# Fitting a minibinder to a CheW-like domain

A protein surface built from strands and loops poses a mixed chemical problem. Its nonpolar side chains reward burial, but any polar group that a binder strips of water needs a new partner, and both demands must be met without crowding. The surface considered here belongs to a CheW-like domain-containing protein from Endozoicomonas, and the binder is a 70-residue helical miniprotein. All structures and binding effects described are computed, and only experiments could confirm them.

Target sequence: MSTAHTSPFEALVELDARISQNAFEPPEKQTRVESWNGVGFTLNDQQFAVQIGEVTEILPVPSTTPLPGVHPWAKGVSNVRGRLLPIIDLGEFLGKTRDNRESANRIMIVEQGELSVGLIVDEVQGMVHFSTSQFSDAVPDQLFDEVKPFTVGQYHQDKDYLVFNTQLLVNDSRFLKAAKE

Starting binder sequence: DDDDEDDEDDKEKEEQFRAAFEKLEKIAKESGNPKQFRAFLRQLFRFFAGGMPPPMRRFFERFLRRYERQ

In silico complex, binder last:
Amino acid sequence: MSTAHTSPFEALVELDARISQNAFEPPEKQTRVESWNGVGFTLNDQQFAVQIGEVTEILPVPSTTPLPGVHPWAKGVSNVRGRLLPIIDLGEFLGKTRDNRESANRIMIVEQGELSVGLIVDEVQGMVHFSTSQFSDAVPDQLFDEVKPFTVGQYHQDKDYLVFNTQLLVNDSRFLKAAKE
Amino acid sequence: DDDDEDDEDDKEKEEQFRAAFEKLEKIAKESGNPKQFRAFLRQLFRFFAGGMPPPMRRFFERFLRRYERQ
Repeated sequence: MSTAHTSPFEALVELDARISQNAFEPPEKQTRVESWNGVGFTLNDQQFAVQIGEVTEILPVPSTTPLPGVHPWAKGVSNVRGRLLPIIDLGEFLGKTRDNRESANRIMIVEQGELSVGLIVDEVQGMVHFSTSQFSDAVPDQLFDEVKPFTVGQYHQDKDYLVFNTQLLVNDSRFLKAAKE
Repeated sequence: DDDDEDDEDDKEKEEQFRAAFEKLEKIAKESGNPKQFRAFLRQLFRFFAGGMPPPMRRFFERFLRRYERQ
């Protein structure tokens, strides 16, 4: 049985891991140290990271066409480069009320299988690079309950980055019930 | 036939829903990509169908079928 080579995302992660290891840490052993590469973003004053292959684009928040009868966190639909996308306010979905809607907010476009959505977040810091040795699967006890199902651990670096898993989000039953009853 | 339960509210919601979709359809036709609009409708149905009132769900399913044949 041949090992099928991985998706383009997995191949990119493997390549980036080799480059990042050589750029950030002196080699101490012959053993290869795996890297994790992603996008840092903030949500409700908490620092997150999402794996690089889960986010295809980061854009300013576009104007939306509202849909009637949906939860407030489902902002509507936007035309992004000729493609219609649902726009979801991730903070509101997780039960947090924003005090303002600043132009600094961004959408992260997430594609999982056939699903494509724009997730509004508070701020995006850009690329982040971690060694897998910086990973812990423990999450802070203070993390609010609504985000815990989507948080798979954290990386410890200059600060702690909570790892957000968009696969878990897009398969969540609440996320898939945007229409209000 | 007379559905007496909140007919006025349901009718208003159905009208708003129809108007929103007609607006989106116009945008999509101006882009000239009906395959992309069909894929979008399928995705949108996955996000909204779970809580959609039955009359609106039936409207949406009929609307989606119109594009599946293209």

Every mutation is made in the binder. Each variant is built on, and compared with, the working design, meaning the best sequence found up to that point.

## The three helices and their loops

The starting design has no reliable placement on the target, so its residues cannot be assigned partners. The first variant changes Ala20 to Val in helix 1 and Gly51 to Ser in the loop after helix 2. The change seems to do nothing for predicted binding. The binder remains unplaced, and neither mutation is kept.

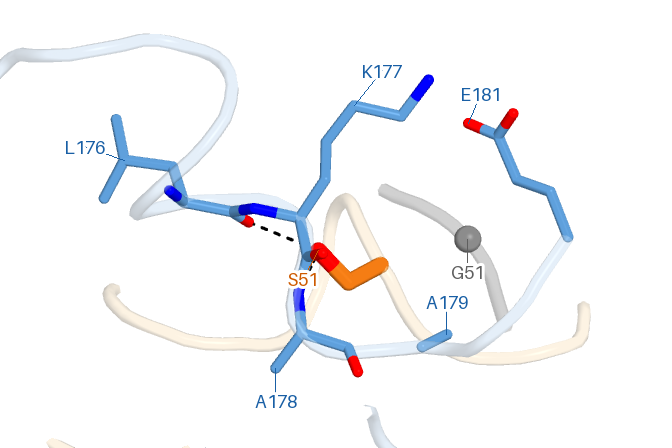
Gly51 to Ser near target Leu176, Lys177, Ala178, Ala179 and Glu181, with the old side chain gray, the new one orange and target residues blue. In every panel, a dashed line is a polar contact in that particular model; the description keeps to bonds found in a majority of the models.

The next variant combines Phe17 to Ile in helix 1 with Gln36 to His in helix 2. Judged against the working design, it confers no appreciable change in modelled binding. Ile17 rests on target Pro68 and His36 on target Arg83, but these contacts bring no advantage, and the pair is dropped.

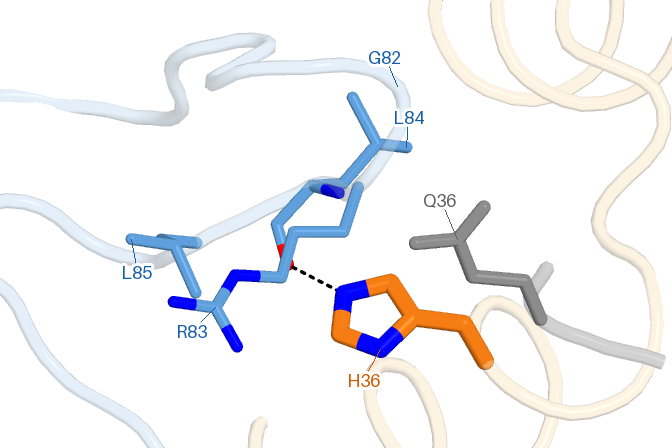
Gln36 to His beside target Gly82, Arg83, Leu84 and Leu85.

Met52 to Val puts a short, branched side chain in place of a flexible one in the loop after helix 2. Predicted affinity is maintained. Val52 only grazes target Ala179, probably burying too little surface to matter, and Met52 stays.

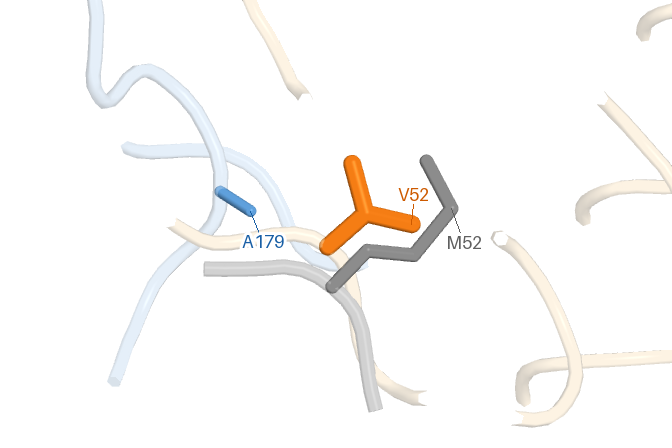
Met52 to Val near target Ala179.

Ile27 to Glu introduces a charge into helix 1. The mutation appears neutral for predicted binding. Glu27 brushes target Asn79 and Leu84 without forming a salt bridge or hydrogen bond, and it is not retained.

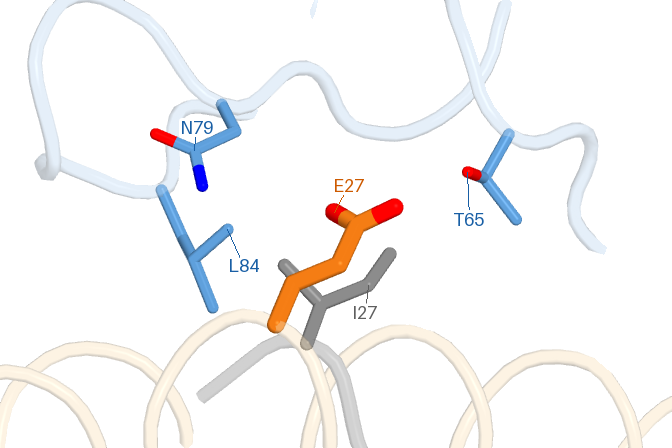
Ile27 to Glu near target Thr65, Asn79 and Leu84.

Asp7 to Thr, in the acidic N-terminal stretch, is paired with Glu61 to Lys in helix 3. Making the binder less negative in this way seems to leave computed binding unaltered. Neither new residue holds a contact with the target, and both are set aside.

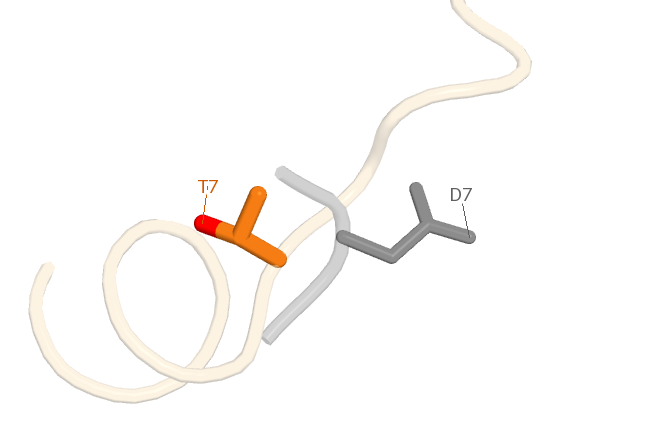
Asp7 to Thr, with no target residue close enough to be drawn.

Phe37 to Ile and Phe48 to Met remove two rings from helix 2. Relative to the working design, they make essentially no difference to predicted binding. The variant has no dependable pose either, so it says little about what the rings can do, and the starting sequence stands.

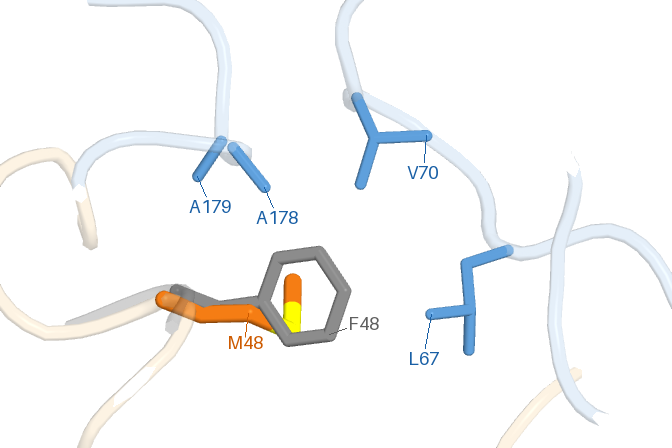
Phe48 to Met near target Leu67, Val70, Ala178 and Ala179.

## The inward faces of helices 1 and 2

Gln16 to Glu and Leu24 to Phe both alter helix 1 of the still unplaced binder. Predicted affinity increases, and this variant becomes the working design. The binder now has a defined position, with Glu16 against target Pro68 and Phe24 across target Thr65, Leu67 and Val77. A broad ring could plausibly cover this largely nonpolar patch better than leucine, although neither mutation is tested alone.

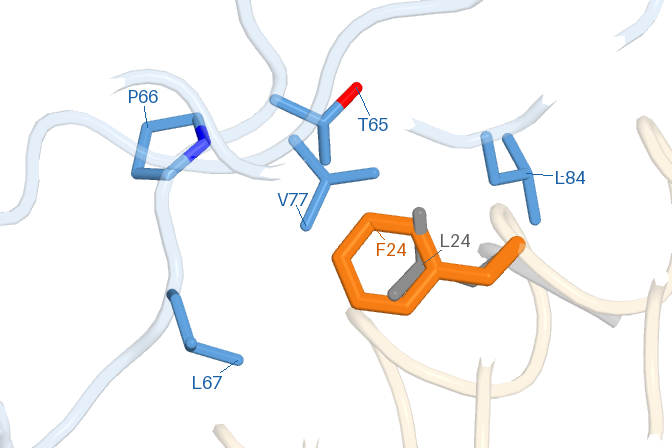
Leu24 to Phe among target Thr65, Pro66, Leu67, Val77 and Leu84.

In this pose, binder Phe40 of helix 2 lies on target Val77 and Leu84, while Pro53 in the following loop skims target Ala179 and Lys180. Changing Phe40 to Tyr and Pro53 to Phe appears to hurt predicted binding severely. The defined pose is lost, and the variant is rejected. A hydroxyl forced among nonpolar groups could be responsible, as could the loss of proline's restraint on the loop.

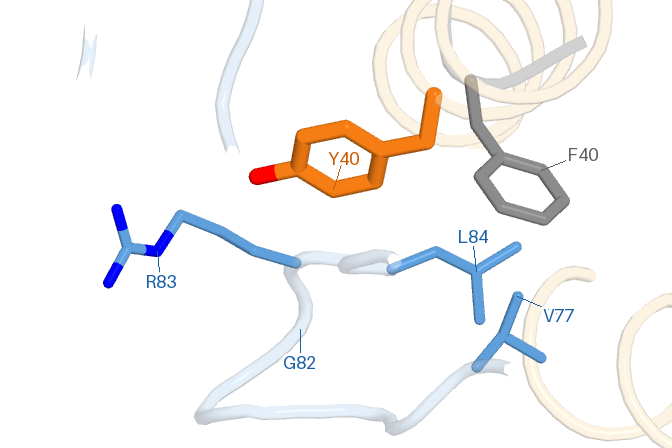
Phe40 to Tyr beside target Val77, Gly82, Arg83 and Leu84.

The next variant changes Phe17 to Tyr and Met56 to Thr, whose original side chains touch target Pro68 and, from helix 3, target Ala179. The change seems to have no net effect on modelled binding. Tyr17 reaches target Leu67 as well as Pro68 and hydrogen-bonds to the Pro68 backbone, whereas Thr56 loses touch with the target. Nonpolar contacts elsewhere are both made and broken, so gains and losses may cancel. The working design is unchanged.

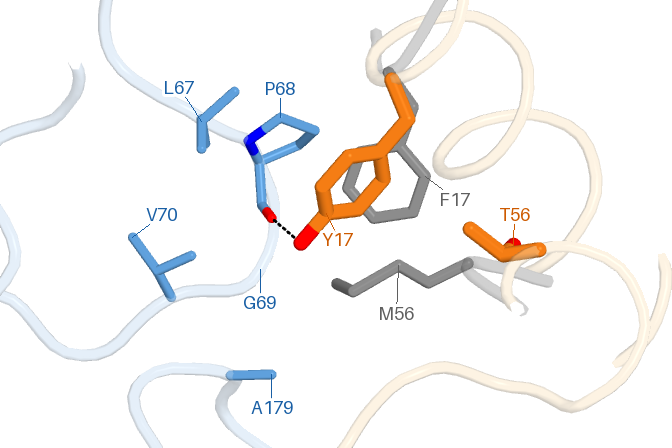
Phe17 to Tyr and Met56 to Thr with target Leu67, Pro68, Gly69, Val70 and Ala179.

Phe40 to Val and Phe47 to Leu shrink two helix 2 side chains. Phe40 covers target Val77 and Leu84, and Phe47 nestles among target Pro86, Ile88, Leu115, Phe175 and Ala178, sharing a backbone hydrogen bond with Ala178. Judged against the working design, the pair confers greatly diminished predicted binding and is discarded. No reliable pose survives. Both replacements are hydrophobic, which suggests that size and shape matter at one or both positions.

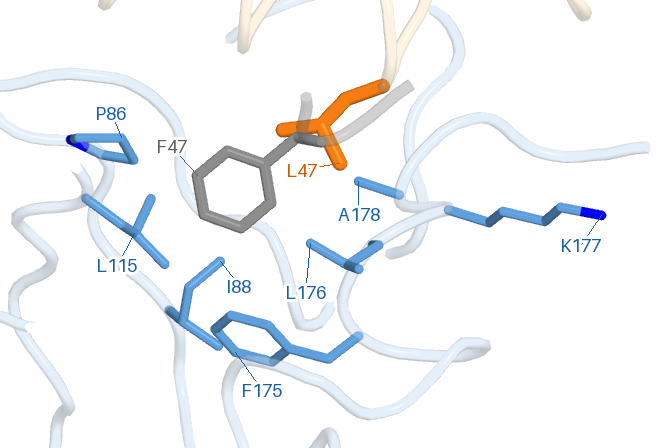
Phe47 to Leu among target Pro86, Ile88, Leu115, Phe175, Leu176, Lys177 and Ala178.

## Around the middle of helix 2

Phe45 to Tyr adds a hydroxyl to a helix 2 ring that has no lasting target contact. Computed affinity is maintained. Tyr45 also stays clear of the target, which probably explains the indifference, although binder Ala20 slips off target Pro68. Phe45 remains.

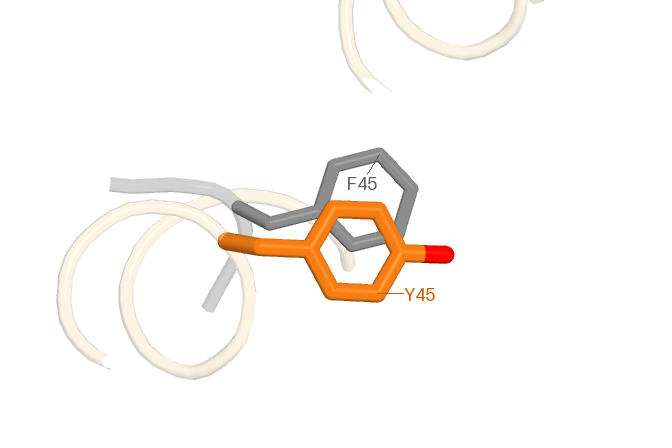
Phe45 to Tyr, with no target residue within drawing distance.

Ile27 to Gln is then combined with Gln43 to Ser. Ile27 lies against target Asn79 and Leu84, while Gln43 rests on target Leu115 and Ser116 and hydrogen-bonds to the Ser116 backbone. The combination looks neutral for predicted binding and is not adopted. Ser43 keeps the hydrogen bond and the Leu115 contact, binder Phe40 and Leu44 reach target Pro86, and binder Arg42 forms a salt bridge with target Glu114. Gln27 barely meets its neighbours and binder Ala20 leaves target Pro68, perhaps offsetting those gains.

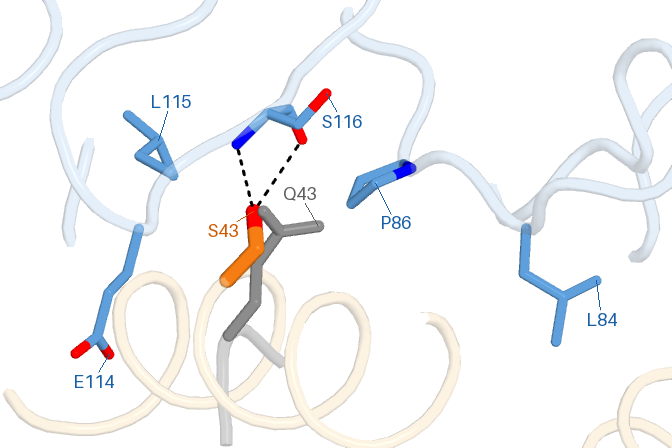
Gln43 to Ser near target Leu84, Pro86, Glu114, Leu115 and Ser116.

Another variant pairs Gln43 to Ser with Glu61 to Arg, at a helix 3 position that has no stable target partner. This change seems to help predicted binding, and both mutations enter the working design. Ser43 again preserves the bond to the target Ser116 backbone, binder Phe40 and Leu44 meet target Pro86, and binder Arg46 settles on target Leu115. The shorter side chain may let helix 2 sit closer. Arg61 makes no steady contact at this stage, but a longer-range electrostatic effect is possible, so the credit cannot be divided.

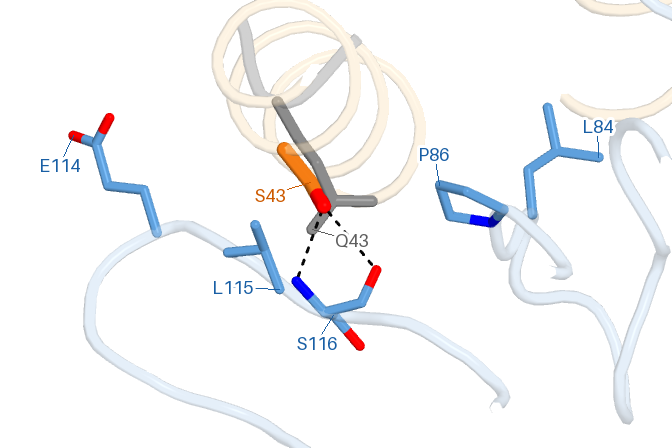
Gln43 to Ser, from the variant carrying Arg61, beside target Leu84, Pro86, Glu114, Leu115 and Ser116.

## Helix 2 and the loop that follows it

Gly51 to Gln gives a side chain to a loop position that only grazes target Ala179. Compared with the working design, this single mutation confers greatly improved predicted binding and is carried forward. The pose shifts, and Gln51 lies against target Val70, His71 and Trp73, with a hydrogen bond to the His71 backbone. Binder Lys13, Lys23 and Phe40 gain contacts with target Pro68, Thr65 and Leu85 respectively, while Ile27 leaves target Asn79, and Leu44 and Phe47 leave target Pro86.

Glutamine probably suits this spot because its methylenes can pack while its amide offers a polar partner. The earlier serine may have been too short, though it was tried alongside another mutation in an unplaced binder.

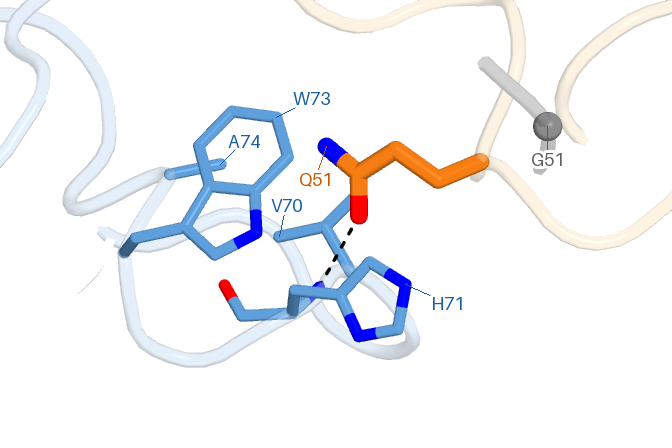
Gly51 to Gln, with the old binder laid onto the new pose, beside target Val70, His71, Trp73 and Ala74.

Phe45 to Tyr is revisited in the shifted pose, where Phe45 still has no target partner. Predicted affinity holds level. Tyr45 finds no partner either, and although binder Ile27 regains target Asn79, the mutation is again left out.

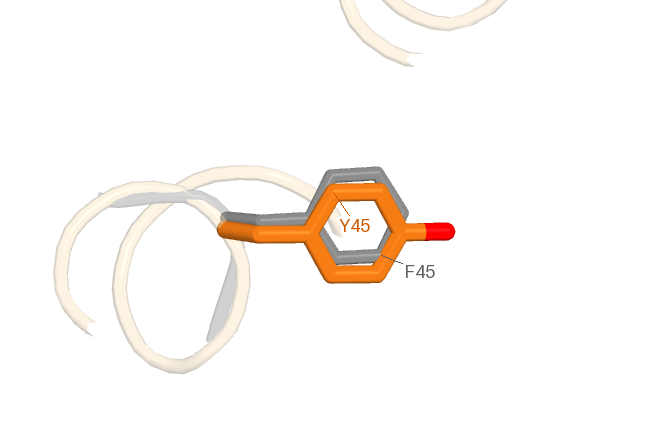
Phe45 to Tyr in the shifted pose, with no target residue near enough to show.

Ala39 to Phe and Met52 to Trp enlarge two residues that lightly touch the target, the first at Glu114 and the second at Leu67 and Val70. The pair appears to hurt modelled binding badly and is rejected. Phe39 presses on target Glu114, and Trp52 on target Gly69 and Val70. Binder Phe47 trades target Ile88 for Leu176 as Phe48 takes up Ile88, and binder Lys13 and Leu44 lose target Pro68 and Val77. The added bulk may unseat the helices, though the contacts do not reveal which mutation is responsible.

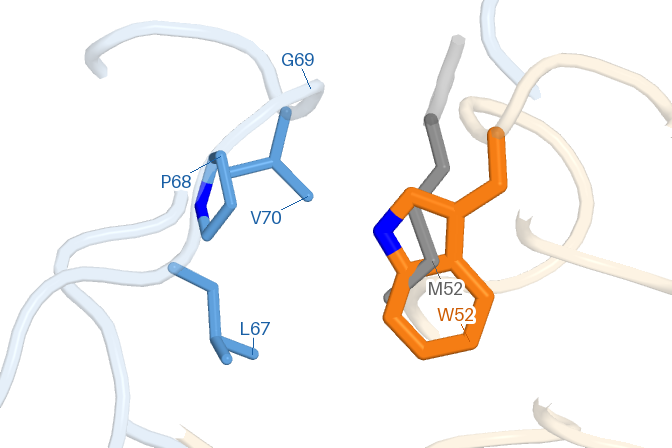
Met52 to Trp beside target Leu67, Pro68, Gly69 and Val70.

Phe40 to Trp enlarges the ring that now spans target Val77, Leu84, Leu85 and Pro86. The change seems to weaken predicted binding sharply, and Phe40 is retained. The binder no longer has a reliable pose. Since this mutation stands alone, it points to a close fit at position 40, consistent with the losses in the variants carrying tyrosine or valine there.

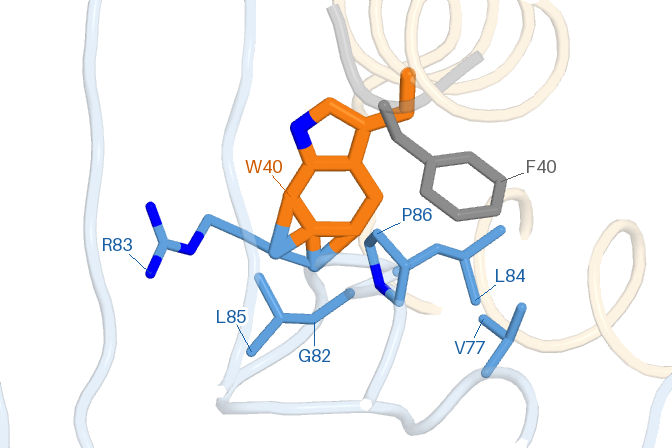
Phe40 to Trp among target Val77, Gly82, Arg83, Leu84, Leu85 and Pro86.

## The assembled interface

The best design overall carries Gln16 to Glu, Leu24 to Phe, Gln43 to Ser, Gly51 to Gln and Glu61 to Arg. It is predicted to bind far better than the starting design, and its interface is modelled with confidence.

Final binder sequence: DDDDEDDEDDKEKEEEFRAAFEKFEKIAKESGNPKQFRAFLRSLFRFFAGQMPPPMRRFFRRFLRRYERQ

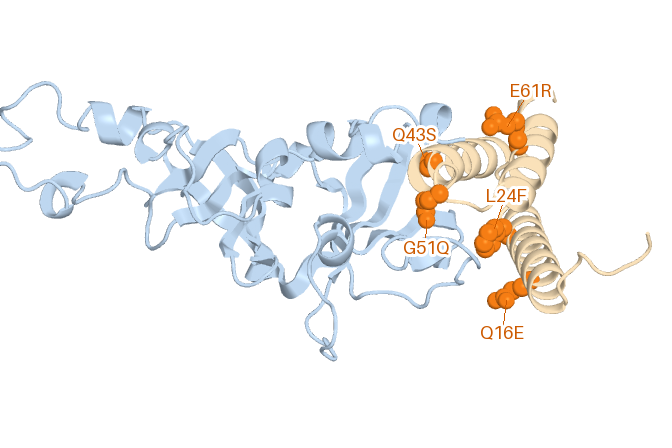
The final complex, with the target pale blue, the binder pale orange and the side chains that differ from the start as orange spheres.

## What the target wants

The predictions favor a hydrophobic centre carried by helices 1 and 2. Binder Phe24 and Phe40 share target Val77 and Leu84, with Phe24 extending to Thr65 and Leu67, and Phe40 to Leu85 and Pro86. Binder Leu44 and Phe48 also cover target Leu67, while Phe47 sits among target Ile88, Val117, Val170 and Phe175. The case for phenylalanine is clearest at position 40, since the evidence at 24 and 47 comes from paired mutations.

Around this centre, the models favor polar residues that reach the target backbone: above all glutamine at binder position 51, bonded to His71, and a small serine at 43, bonded to Ser116. In the final model, binder Arg46 hydrogen-bonds to target Val170 and Asn171, and binder Arg42 and Arg61 pair with target Glu114 and Glu181, although the value of these contacts is not isolated.

The predictions argue against replacing Phe40, shrinking positions 40 and 47 together, or placing large rings at both 39 and 52. They offer no reward for a hydroxyl at position 45, which stays out of the interface.